A nanobody against a RelE/ParE family toxin, one variant at a time

The target, a type II toxin-antitoxin system toxin of the RelE/ParE family from an Omnitrophica bacterium: MRNIVILPSFERSLKKLTPQEKKQTAESLETFNGMLAFGHFPTGLGFKKINHDKYELRVTIRLRVVMKIEGDACYLVLVGNHDEVRRYLRNYR

The starting binder, a nanobody of 118 residues: EVQLVESGGGLVQAGGSLRLSCAASGSTLSDNANRWYRQAPGKQRELVASINSRGITRYVDSVKGRFTISRDNAENTLYLQMNSLKPEDTAVYYCWDFKLIGGSIDYWGQGTQVTVSS

Modelled complex:
């Protein structure tokens, strides 16, 4: 899980965020990436499995990142609010 | 676009000190997380130290108390002060910058060799 790949869908959703939200998203992803290197996982900030190959990383109370994990790669799929994430999951299981 | 250029490596006797520098262009280091990694011959690249966008630093246990990561925001330069060097610190040291733009999350320098003789 040391390779992070940014998908075009993530780039599109990231572009819709405010500068502050972009910064918060980057900080959460940097923490996630760094925690794998230091062997710690955040508790209470919410990294959780949401189906067989998809995971959610909570950025704020309103903002989260969906990622797909396959083998040694972590694909960033989108960043958005609860409704946007649920809509994505409904369309892609 | 983003360029990271390390310098300050060299040959030093055990117990000595070196200060590594990483000059950045195309990225403002203080807006991001920055790290030093190292790779010894025949080994995988390993994390050494990190400083996040808020200035909080972290170190792996093997260098804690001997190495200090810092950043000069006016010069857009990342540093690694290495004291009490040991032969096992011998490696190529790499600067790393987190940037969530352009389809990538990270950028690497070319590295600078540090050799610690006994």
């Amino acid at each position: 899980m040391r390779n992070i790949v940014i998908l075009p869908s993530f780039e599109r959703s990231l572009k819709k965020l405010t500068p502050q939200e972009k910064k918060q998203t980057a900080e959460s992803l940097e923490t996630f990436n760094g925690m794998l290197a230091f062997g710690h996982f955040p508790t209470g900030l919410g990294f959780k499995k949401i189906n067989h190959d998809k995971y959610e990383l909570r950025v704020t109370i309103r903002l989260r990142v969906v990622m797909k994990i396959e083998g040694d790669a972590c694909y960033l799929v989108l960043v958005g609010n609860h409704d946007e994430v649920r809509r994505y999951l409904r369309n892609y299981r | 676009e983003v360029q990271l250029v390390e310098s300050g490596g060299g040959l030093v006797q055990a117990g000595g000190s070196l200060r590594l520098s990483c000059a950045a262009s195309g990225s403002t280091l203080s807006d991001n997380a920055n790290r030093w990694y190292r790779q010894a011959p025949g080994k995988q690249r390993e994390l050494v130290a990190s400083i996040n966008s808020r200035g909080i630093t972290r170190y792996v246990d093997s260098v804690k108390g001997r190495f200090t990561i810092s950043r000069d925001n006016a010069e857009n330069t990342l540093y690694l002060q290495m004291n009490s060097l040991k032969p096992e610190d011998t490696a190529v040291y790499y600067c790393w910058d987190f940037k969530l733009i352009g389809g990538s999350i990270d950028y690497w320098g070319q590295g600078t060799q540090v050799t610690v003789s006994s």

Residues are numbered sequentially along each chain, so the binder's numbers do not follow an antibody scheme. Toxins of this family are normally held in check by a partner antitoxin. The structures here are models, and every outcome was computed by scoring the modelled interface; nothing was measured at the bench.

The site on the toxin is mostly helical. Its greasy part includes Leu14, Ala26, Leu29, Ala37 and Phe38, joined by Ile4 and Ile6 from neighboring strands. Along one edge lie the acidic residues Glu27 and Glu30, with the polar Asn33 close by. In the starting model, the binder's CDR3 covered the greasy part: Phe98 packed on the toxin's Ala26, Leu29 and Glu30, Leu100 on its Ile6, Leu14, Ala26 and Leu29, and Ile105 on its Ile4 and Ile6. From CDR1 and CDR2, the binder's Arg35, Ser53 and Arg54 reached the polar edge, while Arg58 lay against the toxin's Phe38.

The first variant combined two mutations, Ser53 to Asn in CDR2 and Trp96 to Thr at the start of CDR3. It was a far poorer predicted binder, and the starting design remained the working design. Ser53 had hydrogen-bonded to the toxin's Glu27, while Trp96 had only grazed its Asn33. The variant's model was too uncertain for its new contacts to be read, and the two mutations cannot be separated.

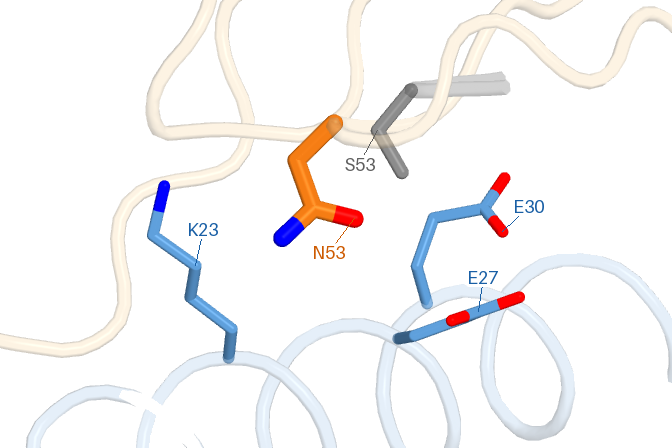
Close-up of Ser53 to Asn, with the old side chain in gray, the new one in orange and the toxin's Lys23, Glu27 and Glu30 in blue. In every panel, a dashed line is a polar contact in that particular model; the text goes by what most predictions agree on, which may be fewer bonds.

Next came a single mutation in CDR1, Arg35 to Met. Computed binding went down sharply, so the working design stood. Arg35 had hydrogen-bonded to the toxin's Asn33 and to the backbone of its Glu30. Methionine is uncharged and cannot replace those bonds, which probably explains much of the loss, although the variant's own placement was uncertain.

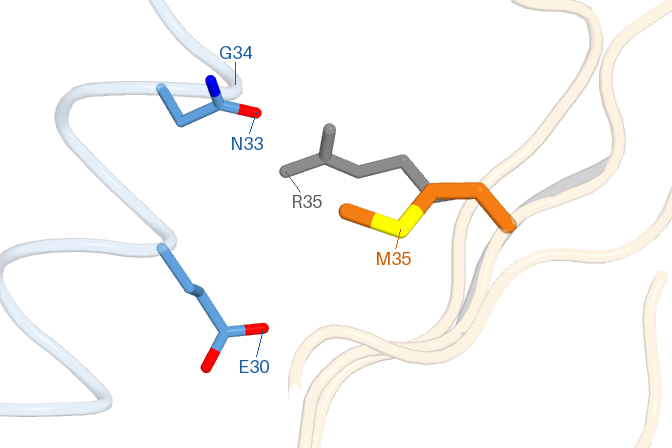
Close-up of Arg35 to Met, the variant laid onto the earlier design's pose, with the toxin's Glu30, Asn33 and Gly34.

A triple variant then paired Ala33 to Val and Arg35 to Lys, both in CDR1, with Ser53 to Thr in CDR2. It was predicted to bind more weakly, and was not kept. All three replacements are conservative: Val is a slightly larger greasy residue, Lys keeps the positive charge, and Thr keeps the hydroxyl. Similar chemistry was evidently not enough for the set as a whole, but the model gave no reliable contacts to show which change mattered.

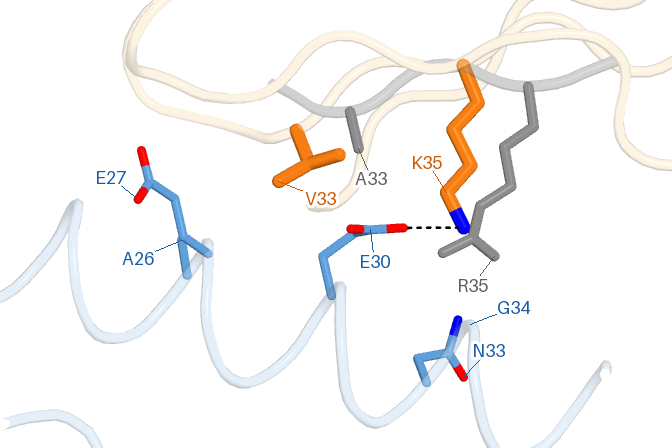
Close-up of Arg35 to Lys and Ala33 to Val, with the toxin's Ala26, Glu27, Glu30, Asn33 and Gly34.

Arg35 changed again in the following variant, this time to Tyr, together with Ser53 to Leu. The pair was predicted to destabilize the complex strongly, leaving the working design as it was. Tyrosine can still hydrogen-bond but has no positive charge, and leucine cannot replace serine's bond to the toxin's Glu27. Either loss could have contributed; the uncertain model does not say which did.

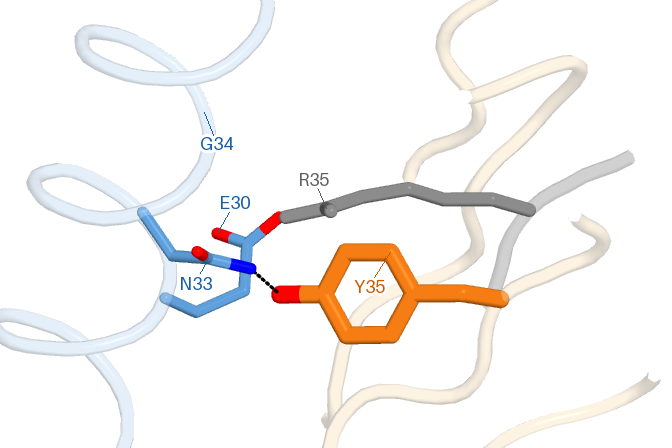
Close-up of Arg35 to Tyr, with the toxin's Glu30, Asn33 and Gly34.

Arg58 to His, a lone mutation in CDR2, came next. Computed binding was essentially unchanged, and the working design was retained. Both side chains packed on the toxin's Phe38. Histidine's flat ring can rest against an aromatic residue much as arginine's flat end can, a likely reason the exchange made so little difference.

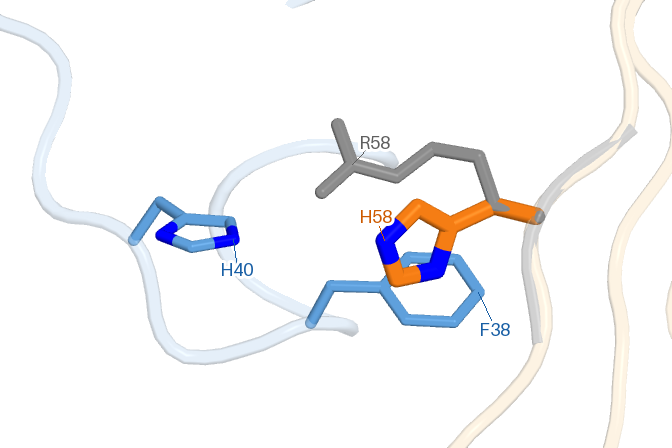
Close-up of Arg58 to His, the old binder laid onto the new pose, with the toxin's Phe38 and His40.

Another variant joined Asn52 to Tyr in CDR2 with Phe98 to Asn in CDR3. It was a far poorer predicted binder and was dropped. Asn52 had made only slight contact with the toxin's Glu30, whereas Phe98 had packed on its Ala26, Leu29 and Glu30. Putting a polar asparagine where a greasy ring had been is a plausible cause, but the tyrosine came with it and neither was tested apart.

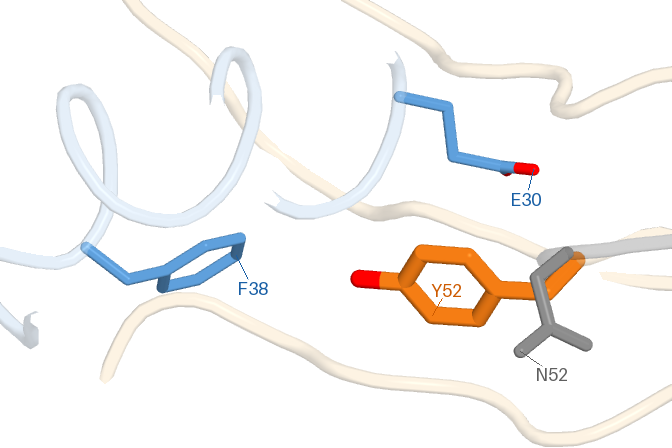
Close-up of Asn52 to Tyr, the variant laid onto the earlier design's pose, with the toxin's Glu30 and Phe38.

Ala33 to Asp followed, alone. This variant was predicted to bind more weakly, so the working design did not change. The small alanine had packed on the toxin's Glu30. Aspartate carries a negative charge, and repulsion between two acids would fit the result, though the new arrangement was not modelled with confidence.

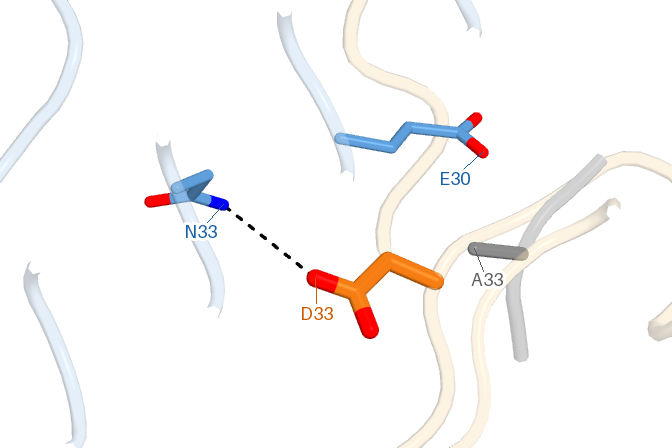
Close-up of Ala33 to Asp, with the toxin's Glu30 and Asn33.

Three mutations were then made together: Ser53 to Asp in CDR2, and Leu100 to Met and Gly102 to Leu in CDR3. Computed binding fell a long way, and the variant was set aside. Ser53 had bonded to the toxin's Glu27, Leu100 had packed on its Ile6, Leu14, Ala26 and Leu29, and Gly102 had lightly touched its Glu11. An added acid beside an acidic helix is an obvious suspect, but the two CDR3 changes may have contributed too.

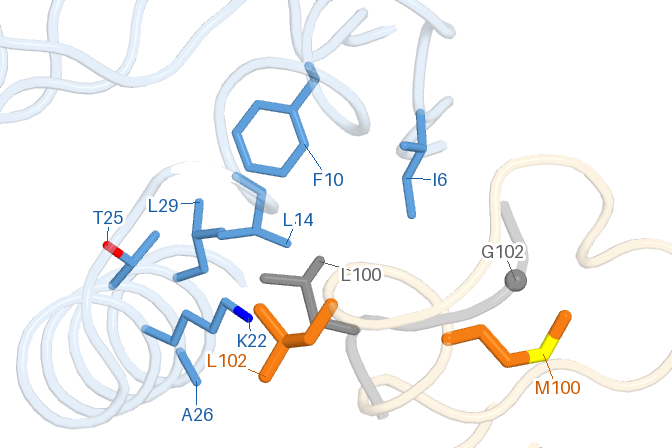
Close-up of Leu100 to Met and Gly102 to Leu, with the toxin's Ile6, Phe10, Leu14, Lys22, Thr25, Ala26 and Leu29.

The next variant carried only Ile101 to Asn, in CDR3. It was a better predicted binder and became the working design. Neither side chain held a steady contact with the toxin, and the neighboring Gly103 even lost its backbone hydrogen bond to the toxin's Glu11. The contacts therefore do not explain the gain. One possibility is that a polar residue suits a position that makes no greasy contact with the target.

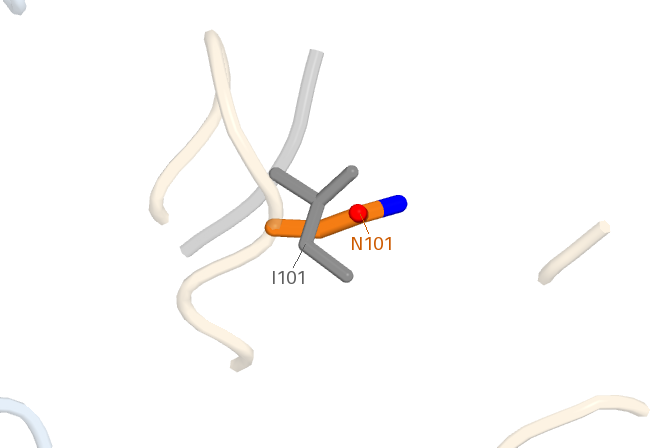
Close-up of Ile101 to Asn, where no toxin residue is close enough to be drawn.

On that new background, Ala33 to His, Arg35 to Leu and Phe98 to Ala were combined. The variant was predicted to destabilize the complex severely, so Asn101 stayed and these three did not. In the working design, Ala33 packed on the toxin's Glu30 and bonded to it through its backbone, Arg35 bonded to its Asn33, and Phe98 packed on its Ala26, Leu29 and Glu30. Losing both arginine's polar group and phenylalanine's ring could account for the drop, but the shares are unknown.

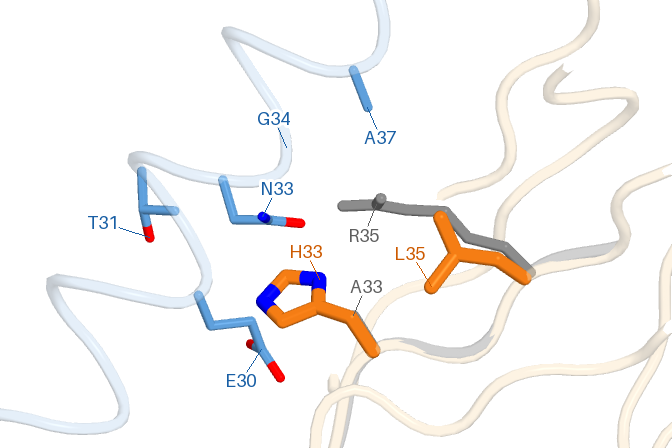
Close-up of Ala33 to His and Arg35 to Leu, the variant laid onto the earlier design's pose, with the toxin's Glu30, Thr31, Asn33, Gly34 and Ala37.

A related pair, Arg35 to Ser and Phe98 to Ala, left Ala33 alone. It too was a far poorer predicted binder, and the working design held. Serine is polar but small and uncharged, and alanine offers much less greasy surface than phenylalanine. Keeping Ala33 did not rescue the binder, so the other two changes were damaging as a pair.

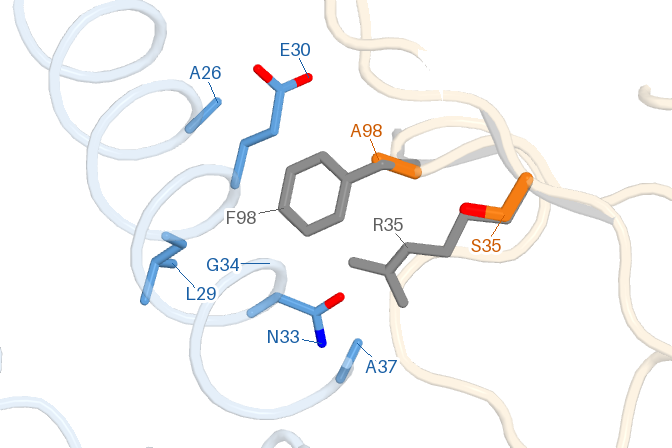
Close-up of Phe98 to Ala and Arg35 to Ser, the variant laid onto the earlier design's pose, with the toxin's Ala26, Leu29, Glu30, Asn33, Gly34 and Ala37.

Two adjacent CDR3 glycines were changed next, Gly102 to Ala and Gly103 to His. This variant was predicted to bind more tightly and became the working design. Ala102 now packed on the toxin's Glu11, where Gly102 had made only faint contact. His103, like the glycine before it, stayed at the margin of the toxin's Ile6 and Glu11. The added methyl group may have helped, but the two mutations were not tested separately.

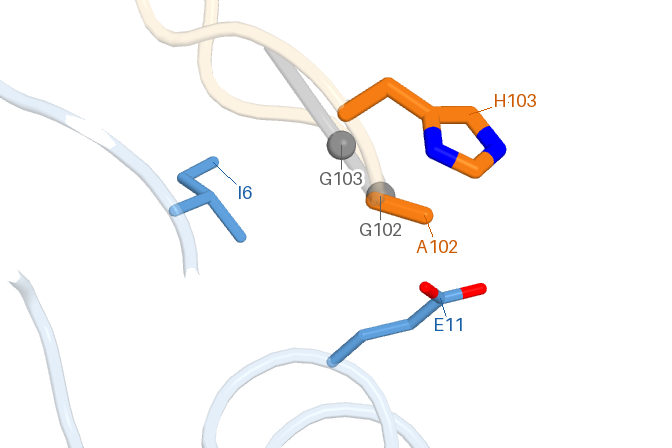
Close-up of Gly102 to Ala and Gly103 to His, with the toxin's Ile6 and Glu11.

Asp31 to Lys and Ala33 to Lys in CDR1 were then joined by Arg58 to Val in CDR2. Computed binding went down by a large margin, and none of the three was kept. Two new lysines might have been expected to suit the toxin's Glu30, so charge alone did not secure binding. Arg58 had both packed on the toxin's Phe38 and hydrogen-bonded to its His40, and valine cannot form that bond. The model leaves the balance among the three unresolved.

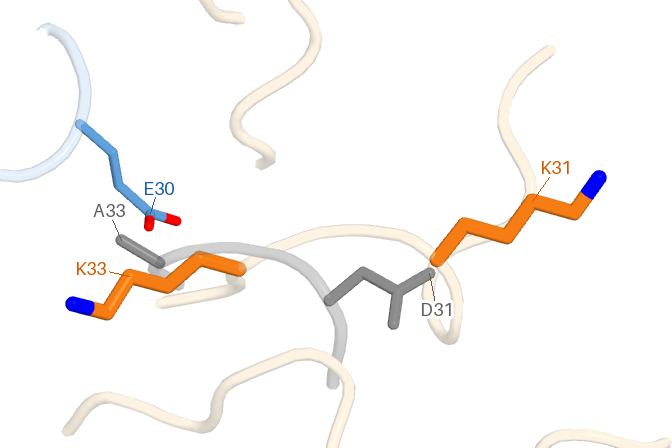
Close-up of Ala33 to Lys and Asp31 to Lys, with the toxin's Glu30.

A histidine was placed at three positions at once: Ala33 to His, Arg35 to His and Ser53 to His. The result was a much poorer predicted binder, and the working design remained. By this stage Ser53 was bonding to the toxin's Glu30, close to where Ala33 and Arg35 made their contacts. Three bulky rings in place of two small residues and an arginine may have crowded the site, though no trustworthy contacts were available to confirm it.

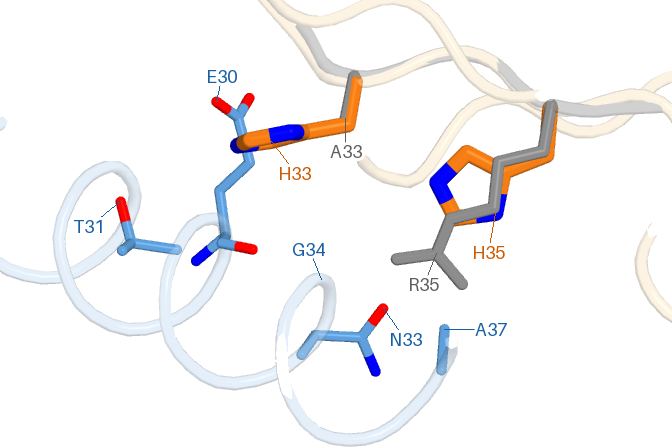
Close-up of Ala33 to His and Arg35 to His, the variant laid onto the earlier design's pose, with the toxin's Glu30, Thr31, Asn33, Gly34 and Ala37.

The following variant combined Ser50 to Gly in CDR2 with Ser104 to Arg and Ile105 to Val in CDR3. It was predicted to stabilize the complex and became the working design. Gly50 touched the toxin's Phe38 less than Ser50 had, Arg104 stayed at the fringe of its Ile6, and Val105 still packed on its Ile4 and Ile6. Elsewhere, the binder's Trp96 and Phe98 now both packed on the toxin's Asn33. Those added contacts may explain the gain, but not which mutation produced it.

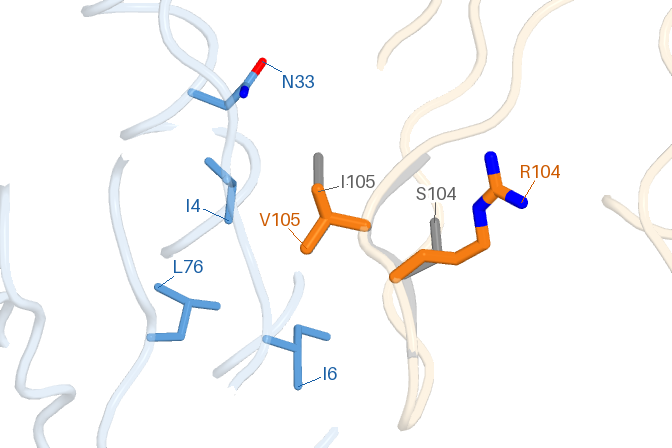
Close-up of Ile105 to Val and Ser104 to Arg, with the toxin's Ile4, Ile6, Asn33 and Leu76.

Phe98 to Tyr was tried by itself. This variant was predicted to bind far more weakly, so phenylalanine stayed. Tyrosine gained a hydrogen bond to the backbone of the toxin's Ala26 and kept its packing on Leu29 and Glu30, but lost the packing on Asn33. The cost of placing a polar hydroxyl in a largely greasy setting may have outweighed the new bond.

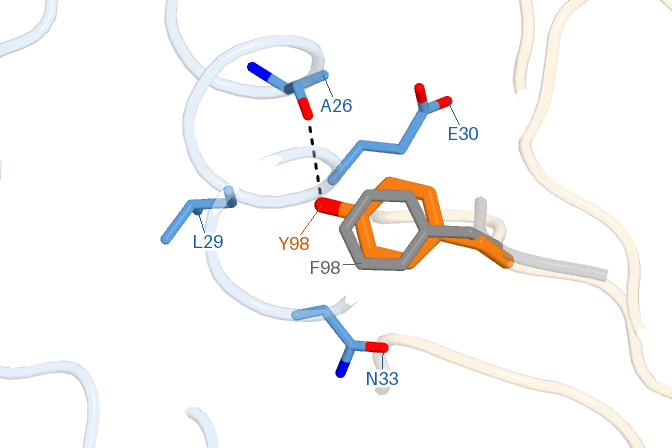
Close-up of Phe98 to Tyr, with the toxin's Ala26, Leu29, Glu30 and Asn33.

Arg104 to Tyr, also in CDR3, was another single mutation. Computed binding dropped steeply, and Arg104 was retained. Both side chains only brushed the toxin's Ile6, so the listed contacts do not account for so large an effect. The loss of arginine's positive charge may matter, but that remains a guess.

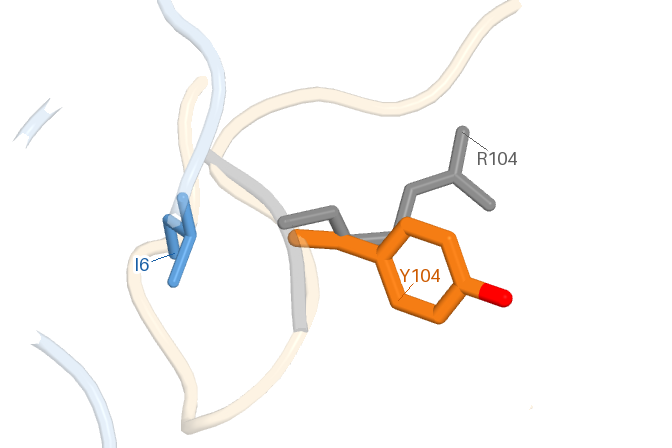
Close-up of Arg104 to Tyr, with the toxin's Ile6.

Then Arg58 to Ser and Tyr59 to Leu in CDR2 were combined with Phe98 to Trp in CDR3. The variant was a poorer predicted binder and was not adopted. Ser58 still packed on the toxin's Phe38, and Leu59 touched it as lightly as Tyr59 had. Trp98 gained packing on the toxin's Ile4 and a hydrogen bond to the backbone of its Ala26, yet the binder's Leu100 lost its packing on Leu29. The larger ring may have disturbed its neighbor, though the CDR2 changes could also have played a part.

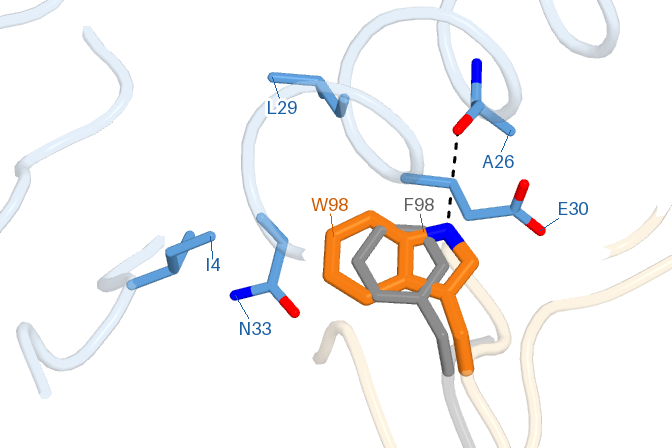
Close-up of Phe98 to Trp, with the toxin's Ile4, Ala26, Leu29, Glu30 and Asn33.

That leaves the variant with Gly50, Arg104 and Val105, built on Asn101, Ala102 and His103, as the best overall. It is predicted to bind far more tightly than the starting design, with moderate confidence in its modelled interface: EVQLVESGGGLVQAGGSLRLSCAASGSTLSDNANRWYRQAPGKQRELVAGINSRGITRYVDSVKGRFTISRDNAENTLYLQMNSLKPEDTAVYYCWDFKLNAHRVDYWGQGTQVTVSS

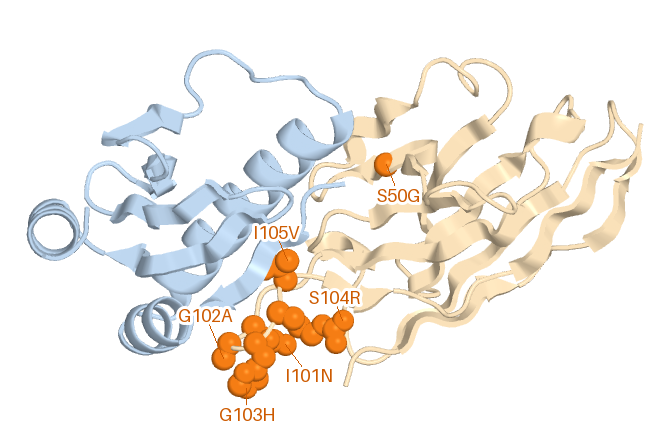
The whole complex, with the toxin in pale blue, the binder in pale orange and the side chains that differ from the start as orange spheres.

What does this toxin want from a binder? The predictions favor a greasy CDR3 core over its helices and strands. Phe98 is best kept as phenylalanine: tyrosine alone was costly, and asparagine, alanine and tryptophan appeared only in losing combinations. Leu100 fills the neighboring greasy patch, with only a combined methionine variant as a test. At position 105, isoleucine and valine both pack on the toxin's Ile4 and Ile6.

At the polar edge, the predictions favor Arg35, which bonds to the toxin's Asn33. Methionine alone was much worse, and Lys, Tyr, Leu, Ser and His all failed in company. Position 33 favors small alanine beside the toxin's Glu30; aspartate alone was worse, so an acid there is best avoided, while Val, His and Lys were tried only in combinations. Serine at 53 also looks worth keeping, though none of its replacements was isolated.

Position 58 is more forgiving, since histidine matched arginine against the toxin's Phe38. At the edge of CDR3, the predictions favor Asn101 and disfavor replacing Arg104 with tyrosine, for reasons the contacts do not show. Ala102, His103 and Gly50 came in with helpful sets, so their separate worth remains open. The broader lesson is that an extra hydrogen bond or a larger ring did not guarantee a better predicted binder when it came with a change to the packing around it.